Q: One arginine of the target, the YagA protein, is held by two glutamates of this antibody Fv. How is the site arranged around it?

Target: MKVLTFKNDTVSVGDVFVSSWGYEQTNVTFYQVLSVHGKKTVTVREIRANSEYTDSMVGFKTPVLNDFTGECFKRQIKDFGDELAIKIEDFETAYKTLPEEKHRFSSYY

Starting binder: VH: QVQLVQSGAEVKKPGASVKVSCKASGYPFTPHFIEWVRQAPRQGLEWMGEILPQSGFTRLNQKFKDRVTMTRDTSTSTVYMELSSLRSEDTAVYYCARSRTSGEFDYWGQGTLVTVSS VL: DIVMTQTPLSLSVTPGQPASISCRSSQSLELSVNFNLLYWYLHKPGQPPQLLIYEATKRYSGVPDRFSGSGSGTDFTLKISRVEAEDVGVYYCMQIWSSPYTFGGGTKVEIK

Folding the sequences together gives this model.
């Protein structure tokens, strides 16, 4: 299977990227790699998440692999050395995460 | 390499404000929280709050919420913490730190000493 | 606010001997099996704090394996199997279960 190689990490099919976003709350969105192309291009698609709560408005999310939603799209990976990232939209950047890592979300309302 | 570089030491009088900057480099700036933690002389660490640079969302320690403002400038990869109505007990070293959304504060700035004295 | 209580307040250790630091929280930090929102930091003289252990038991990248974290719920322990001169400093536990995030009062480790 093709693997993209970067300074301190790699990217292969099935790898996950995560972003956080929101003004009054933190939304956590996961993207899974469907295919890799060239030297730094991936096709990704949003996947759904499981939630675990510490209280009514705060908790942690984990990705549900292969539970796709929306449409797929291509992005180029940017290598920051410490981390790999993809720009989803002008105001949303996702970074590579392990599927078992839990990501906090919160809201004041 | 991940690096957080803070602005220099400040000396202030009671009632003034201080604004500390924290410039990040070497990682994707916007998706990671920046935490602010202070340490008063001979005291432990105290969390002040956090900001998510992507949106500007903040969560503040209620102890400081009326006196602290956190902002960011994504074009310069810089966050700011401003503490107003300074008191002598605000004398401390102020740290910024990057946290992963998984919660660990993995890279810290060098600290900024703020001294409040009459 | 979640209160984090560390013991002892200070520890004087002969080089090469073990050290053990306790952290107790005023409520459970266990979100799920083997997932505790508890973190350990070392604050060495003249340096910013550095992360040692995340999620109670996981060693951060580059941290020597003589450091280990254990415990769950309300009781947590940091162990140093053989203390070295470079381990001198103040050790802090931290919780992120709820805002405000809170640190323990610290444990000073020194070489005698």
């Amino acid at each position: 299977m093709k693997v993209l190689t970067f300074k301190n990490d790699t990217v292969s099919v099935g790898d996950v990227f995560v972003s956080s976003w929101g003004y009054e709350q933190t939304n956590v969105t996961f993207y899974q790699v469907l295919s890799v192309h060239g030297k730094k291009t991936v096709t990704v698609r949003e996947i759904r998440a499981n939630s675990e709560y510490t209280d009514s408005m705060v908790g942690f999310k984990t990705p549900v692999l292969n539970d796709f939603t929306g449409e797929c799209f291509k992005r180029q990976i940017k290598d920051f050395g410490d981390e790999l990232a993809i720009k989803i939209e002008d105001f949303e950047t996702a970074y590579k995460t392990l599927p078992e890592e839990k990501h906090r979300f919160s809201s004041y309302y | 390499q991940v690096q957080l570089v803070q602005s220099g030491a400040e000396v202030k009088k009671p009632g003034a404000s201080v604004k500390v900057s924290c410039k990040a480099s070497g990682y994707p700036f916007t998706p990671h929280f920046i935490e602010w933690v202070r340490q008063a002389p001979r005291q432990g660490l105290e969390w002040m709050g956090e900001i998510l640079p992507q949106s500007g969302f903040t969560r503040l320690n209620q102890k400081f919420k009326d006196r602290v403002t956190m902002t960011r400038d994504t074009s310069t990869s810089t966050v700011y913490m401003e503490l107003s109505s300074l008191r002598s007990e605000d004398t401390a070293v102020y740290y910024c730190a990057r946290s992963r959304t998984s919660g660990e504060f993995d890279y810290w700035g060098q600290g900024t000493l703020v001294t409040v004295s009459s | 606010d979640i209160v984090m209580t560390q013991t002892p307040l200070s520890l004087s250790v002969t080089p090469g001997q073990p050290a053990s630091i306790s952290c107790r929280s005023s409520q459970s930090l266990e979100l799920s099996v083997n997932f505790n929102l508890l973190y350990w930091y070392l604050h060495k003289p003249g340096q910013p704090p550095q992360l040692l252990i995340y999620e109670a038991t996981k060693r951060y990248s580059g941290v020597p394996d003589r450091f280990s974290g254990s415990g769950s719920g309300t009781d947590f322990t940091l162990k140093i199997s053989r203390v070295e001169a470079e381990d001198v400093g103040v050790y802090y536990c931290m919780q992120i279960w709820s805002s405000p995030y809170t640190f323990g009062g610290g444990t000073k480790v020194e070489i005698k």

A: Target Arg104 forms salt bridges with heavy Glu35 and Glu50. Heavy-chain loops also meet target Glu83 and Tyr95, while the light chain gathers around target Phe60. All structures and binding effects here are computed predictions, not measurements.

Numbering is sequential along each chain. Binder residues are marked heavy or light; the others belong to the target. Each step is compared with the template, the best design so far.

Q: Is heavy arginine 59 to tyrosine beneficial, detrimental or neutral?

A: Detrimental, as predicted. This CDR-H2 position keeps its hydrogen bond to Ser106 but leaves Tyr108. Heavy Gln54 and Ser55 lose hydrogen bonds to the target backbone, so the ring may disturb the loop.

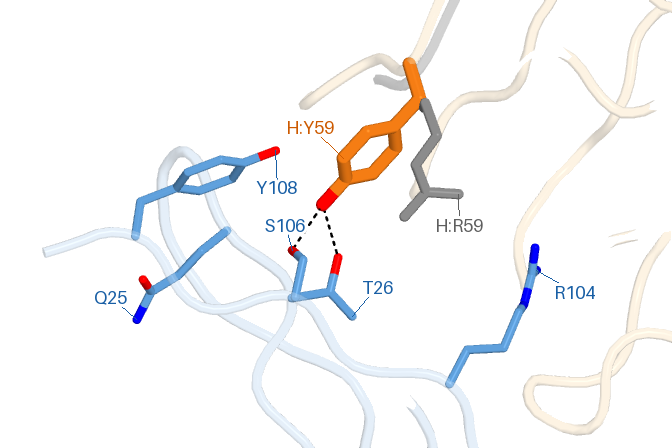
Heavy arginine 59 (gray) to tyrosine (orange), with target Arg104, Ser106 and Tyr108 (blue). These views use one predicted model apiece and draw its polar contacts as dashes; some don't hold up in repeat predictions, and the text doesn't count them.

Q: How would affinity compare with light tryptophan 97 to tyrosine?

A: Predicted affinity is comparable. In CDR-L3, either residue rests against Thr54 and hydrogen-bonds to it through the backbone, so the smaller aromatic seems sufficient.

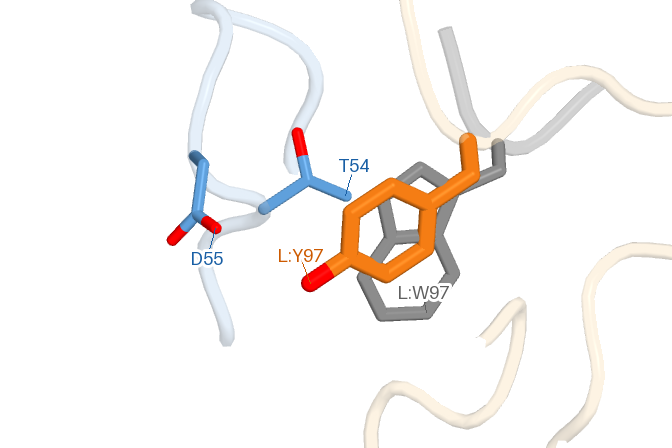
Light tryptophan 97 to tyrosine, with target Thr54 and Asp55.

Q: How would binding shift with heavy arginine 59 to threonine?

A: No shift is expected. Threonine makes no lasting contact, but removing a positive charge near Arg104 may compensate. Heavy Gln54 loses the same hydrogen bonds as with tyrosine, so those alone hardly explain that setback.

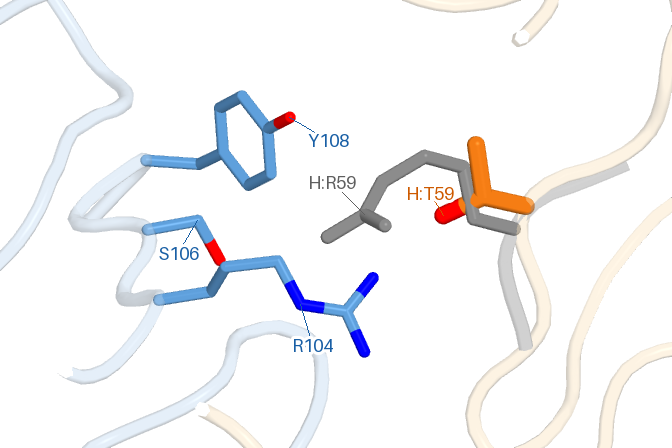
Heavy arginine 59 to threonine, with target Arg104, Ser106 and Tyr108.

Q: What is the impact of heavy proline 28 to valine?

A: Computed binding strength decreases. Valine keeps this CDR-H1 position's contacts and adds Thr93, but heavy Arg100 loses its salt bridge to Glu101. Proline's rigidity may help shape the loop.

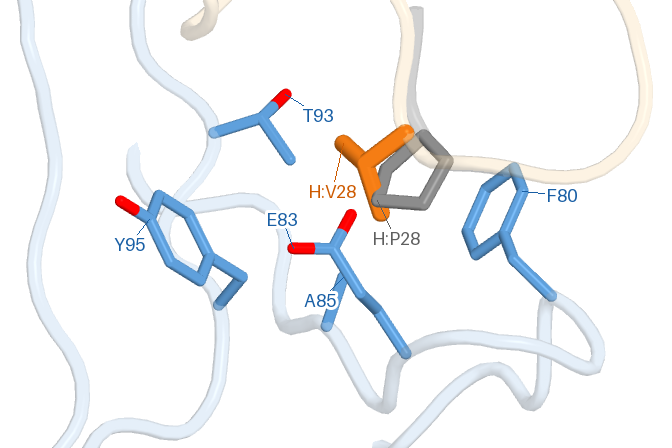
Heavy proline 28 to valine, with target Phe80, Glu83 and Thr93.

Q: Which label fits heavy serine 102 to threonine?

A: Beneficial in the prediction, and it enters the template. Serine in CDR-H3 only grazes the target, whereas threonine settles against Glu101 and His103, its extra methyl probably filling a gap.

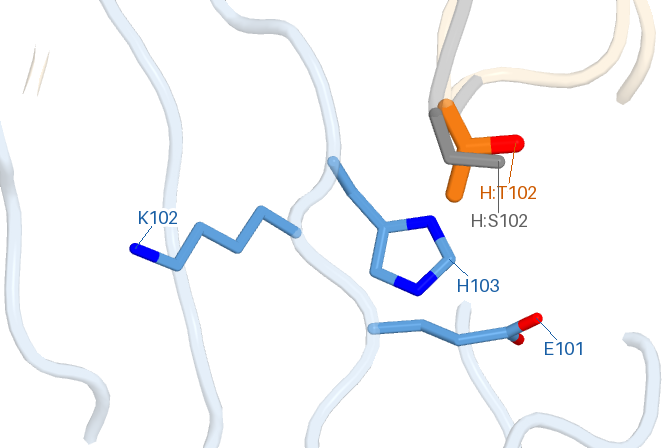
Heavy serine 102 to threonine, with target Glu101 and His103.

Q: Imagine only heavy phenylalanine 57 to arginine. How does affinity compare?

A: Modelled affinity is roughly unchanged. This CDR-H2 position trades packing against Glu24 and Thr26 for hydrogen bonds to Thr26 and Ser106, apparently an even exchange.

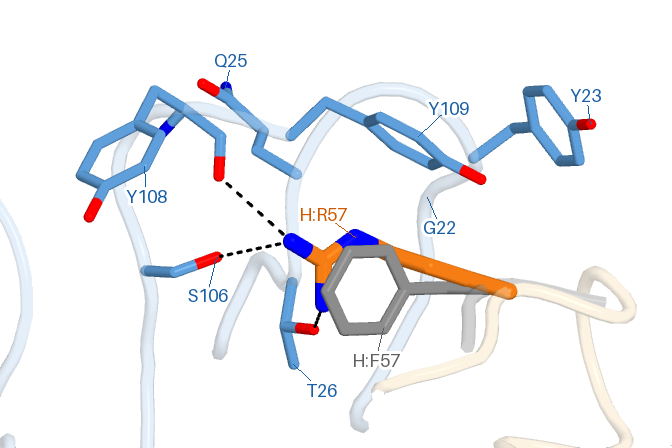
Heavy phenylalanine 57 to arginine, with target Gln25, Thr26 and Ser106.

Q: How would binding respond to heavy proline 31 to aspartate?

A: It is expected to weaken sharply. Aspartate hydrogen-bonds to Tyr95 but gives up proline's contact with Thr93, and its CDR-H1 neighbours, heavy Pro28 and His32, lose packing. A charge may suit this spot poorly.

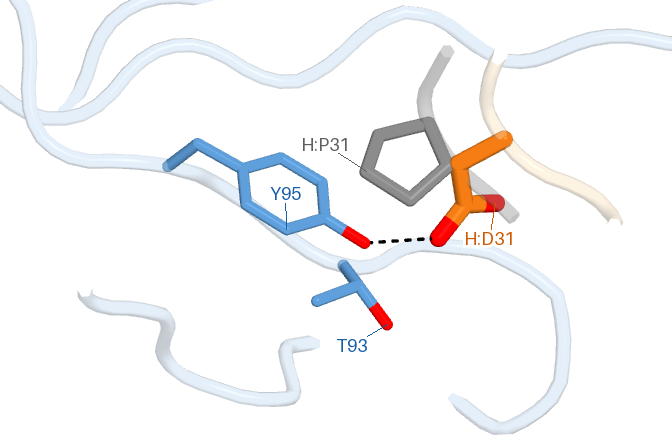
Heavy proline 31 to aspartate, with target Thr93 and Tyr95.

Q: What does heavy proline 31 to tryptophan do?

A: Predicted binding strength falls steeply. Tryptophan touches Tyr95, but Thr93 and the same neighbouring contacts are lost. Bulk seems as disruptive here as charge.

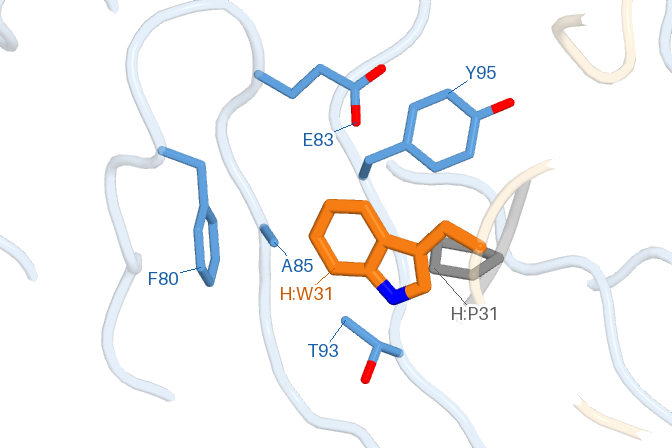
Heavy proline 31 to tryptophan, with target Glu83, Thr93 and Tyr95.

Q: How would you label heavy arginine 100 to glutamine?

A: Strongly detrimental, as modelled. This CDR-H3 position loses its salt bridge to Glu101 and its backbone hydrogen bond to Arg104, and heavy Arg98 parts from Glu83. The positive charge probably anchors the loop among these acidic residues.

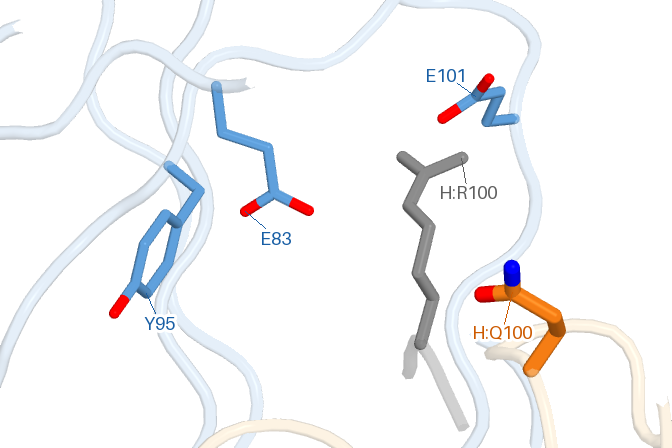
Heavy arginine 100 to glutamine, with target Glu83, Tyr95 and Glu101.

Q: How would a version with heavy proline 31 to alanine compare?

A: Its predicted affinity is higher, making it the template. Alanine lets go of Tyr95 but keeps Thr93, while heavy Thr30 gains a hydrogen bond to Thr93 and heavy His32 meets Glu83. A small, uncharged residue may let the loop sit better.

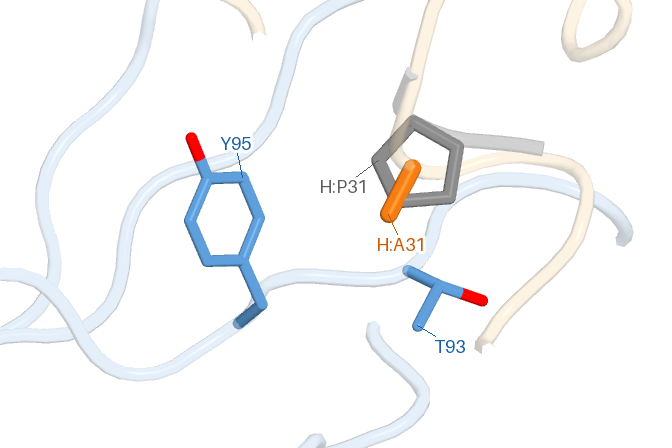
Heavy proline 31 to alanine, with target Thr93 and Tyr95.

Q: Would binding shift with heavy threonine 101 to histidine?

A: It is predicted to weaken greatly. Histidine retains this CDR-H3 position's hydrogen bonds to Tyr95, His103 and Arg104 and adds Ser20, so its own contacts do not explain the drop. Crowding is possible, since heavy Thr102 loses His103.

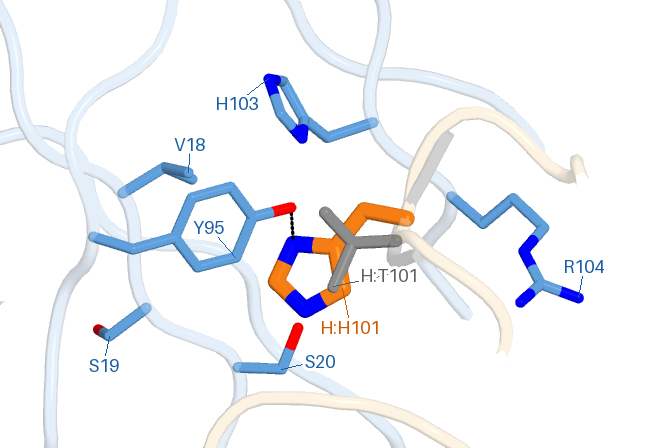
Heavy threonine 101 to histidine, with target Ser20, Tyr95 and His103.

Q: What is the effect of light phenylalanine 35 to tyrosine?

A: Computed binding strength is essentially unaffected. This CDR-L1 ring keeps Lys102 but leaves Phe60, a loss that seems tolerable.

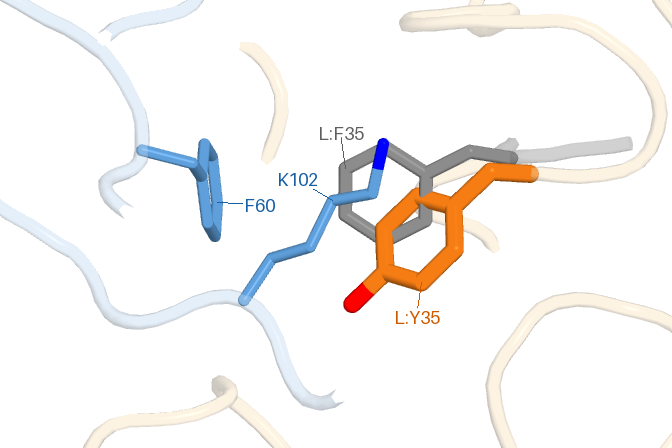
Light phenylalanine 35 to tyrosine, with target Phe60 and Lys102.

Q: Which label suits heavy serine 55 to arginine?

A: Neutral, by prediction. In CDR-H2, packing against Gly22 replaces a hydrogen bond to its backbone, perhaps offsetting the loss, and contact with Tyr23 persists.

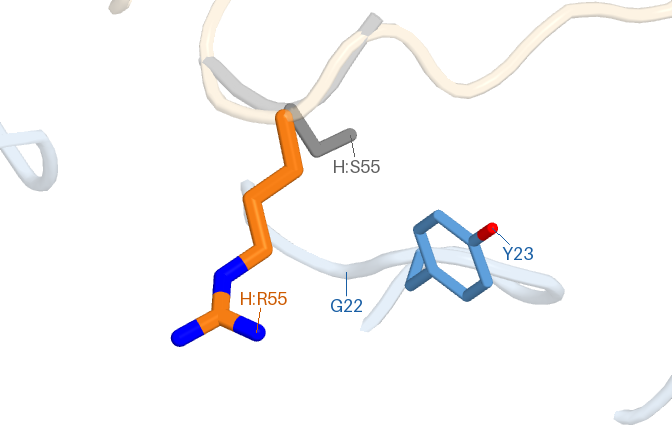
Heavy serine 55 to arginine, with target Gly22 and Tyr23.

Q: Where does heavy serine 99 to tryptophan leave affinity?

A: Far below the template's, as modelled. This CDR-H3 position now leans on Arg104 instead of hydrogen-bonding to it, and heavy Thr30 and Ala31 lose Thr93. The large ring probably pushes its surroundings apart.

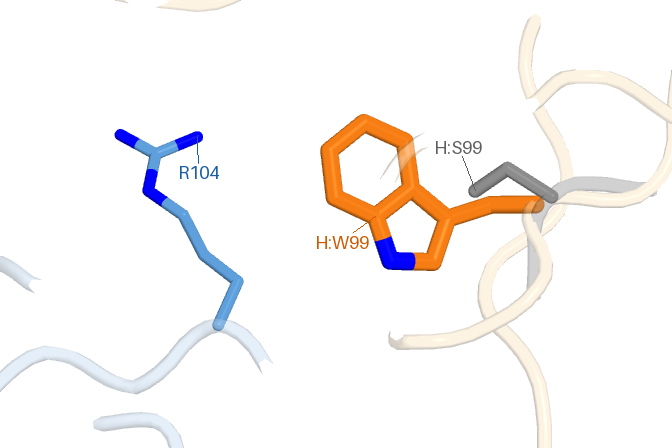
Heavy serine 99 to tryptophan, with target Arg104.

Q: How would binding move with light leucine 31 to valine?

A: It is expected to hold steady. The shorter CDR-L1 side chain keeps Thr54 but no longer reaches Glu52 or Phe60, suggesting those contacts contribute little.

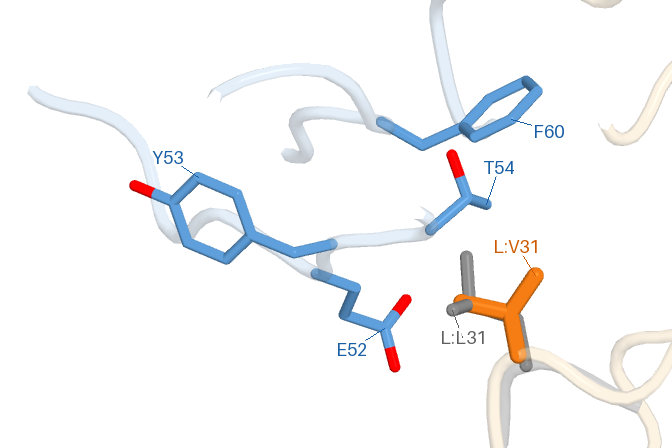
Light leucine 31 to valine, with target Glu52, Thr54 and Phe60.

Q: What impact does light phenylalanine 35 to glutamate have?

A: Predicted binding strength decreases. Glutamate touches Lys102 without forming a salt bridge, and leaves Phe60. Tyrosine loses the same contacts harmlessly, so the missing ring or added charge may be responsible.

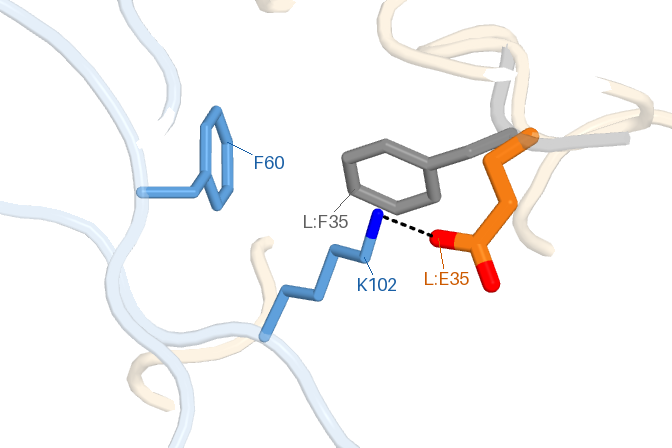
Light phenylalanine 35 to glutamate, with target Phe60 and Lys102.

Q: Is heavy serine 99 to glycine beneficial, detrimental or neutral?

A: Beneficial, as computed, and the replacement is kept. Glycine gives up the hydrogen bond to Arg104 and scarcely reaches it, but heavy Arg100 gains one to Tyr95. Given tryptophan's result, room or flexibility seems to matter more than direct contact.

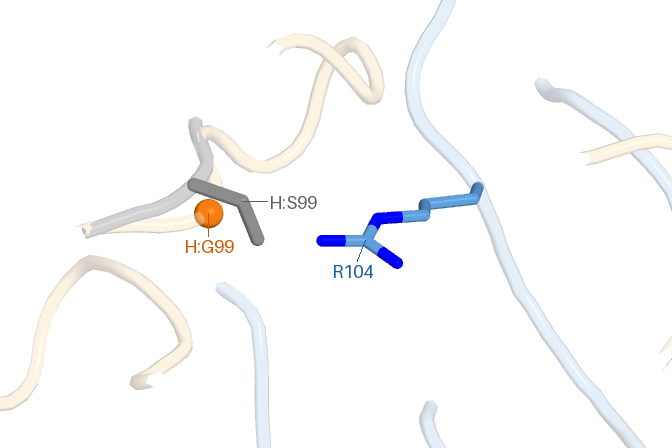
Heavy serine 99 to glycine, with target Arg104.

Q: Which design comes out best?

A: The one combining three heavy-chain replacements: proline 31 to alanine, serine 99 to glycine and serine 102 to threonine. It is predicted to bind far better than the start, with a confidently modelled interface.

Its sequence: VH: QVQLVQSGAEVKKPGASVKVSCKASGYPFTAHFIEWVRQAPRQGLEWMGEILPQSGFTRLNQKFKDRVTMTRDTSTSTVYMELSSLRSEDTAVYYCARGRTTGEFDYWGQGTLVTVSS VL: DIVMTQTPLSLSVTPGQPASISCRSSQSLELSVNFNLLYWYLHKPGQPPQLLIYEATKRYSGVPDRFSGSGSGTDFTLKISRVEAEDVGVYYCMQIWSSPYTFGGGTKVEIK

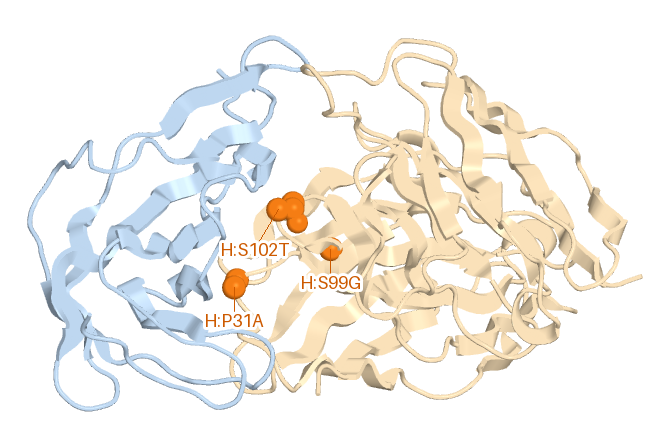
The final complex, with the target pale blue, the binder pale orange and the changed side chains as orange spheres.

Q: What does this target want from a binder?

A: The predictions favor a CDR-H3 with glycine at heavy 99, positive arginine at heavy 100 facing the target's glutamates, and compact threonines at heavy 101 and 102 against His103. In CDR-H1 they favor proline at heavy 28 and small alanine at heavy 31, and in CDR-L1 an aromatic ring at light 35. Heavy Glu35 and Glu50 still hold Arg104, though no step tests them.

Heavy 55 and 57 and light 31 and 97 accept the replacements tried, and heavy 59 accepts threonine but not tyrosine. Above all, the predictions argue against bulky rings at heavy 31, 99 or 101, aspartate at heavy 31, and losing the charge of heavy Arg100.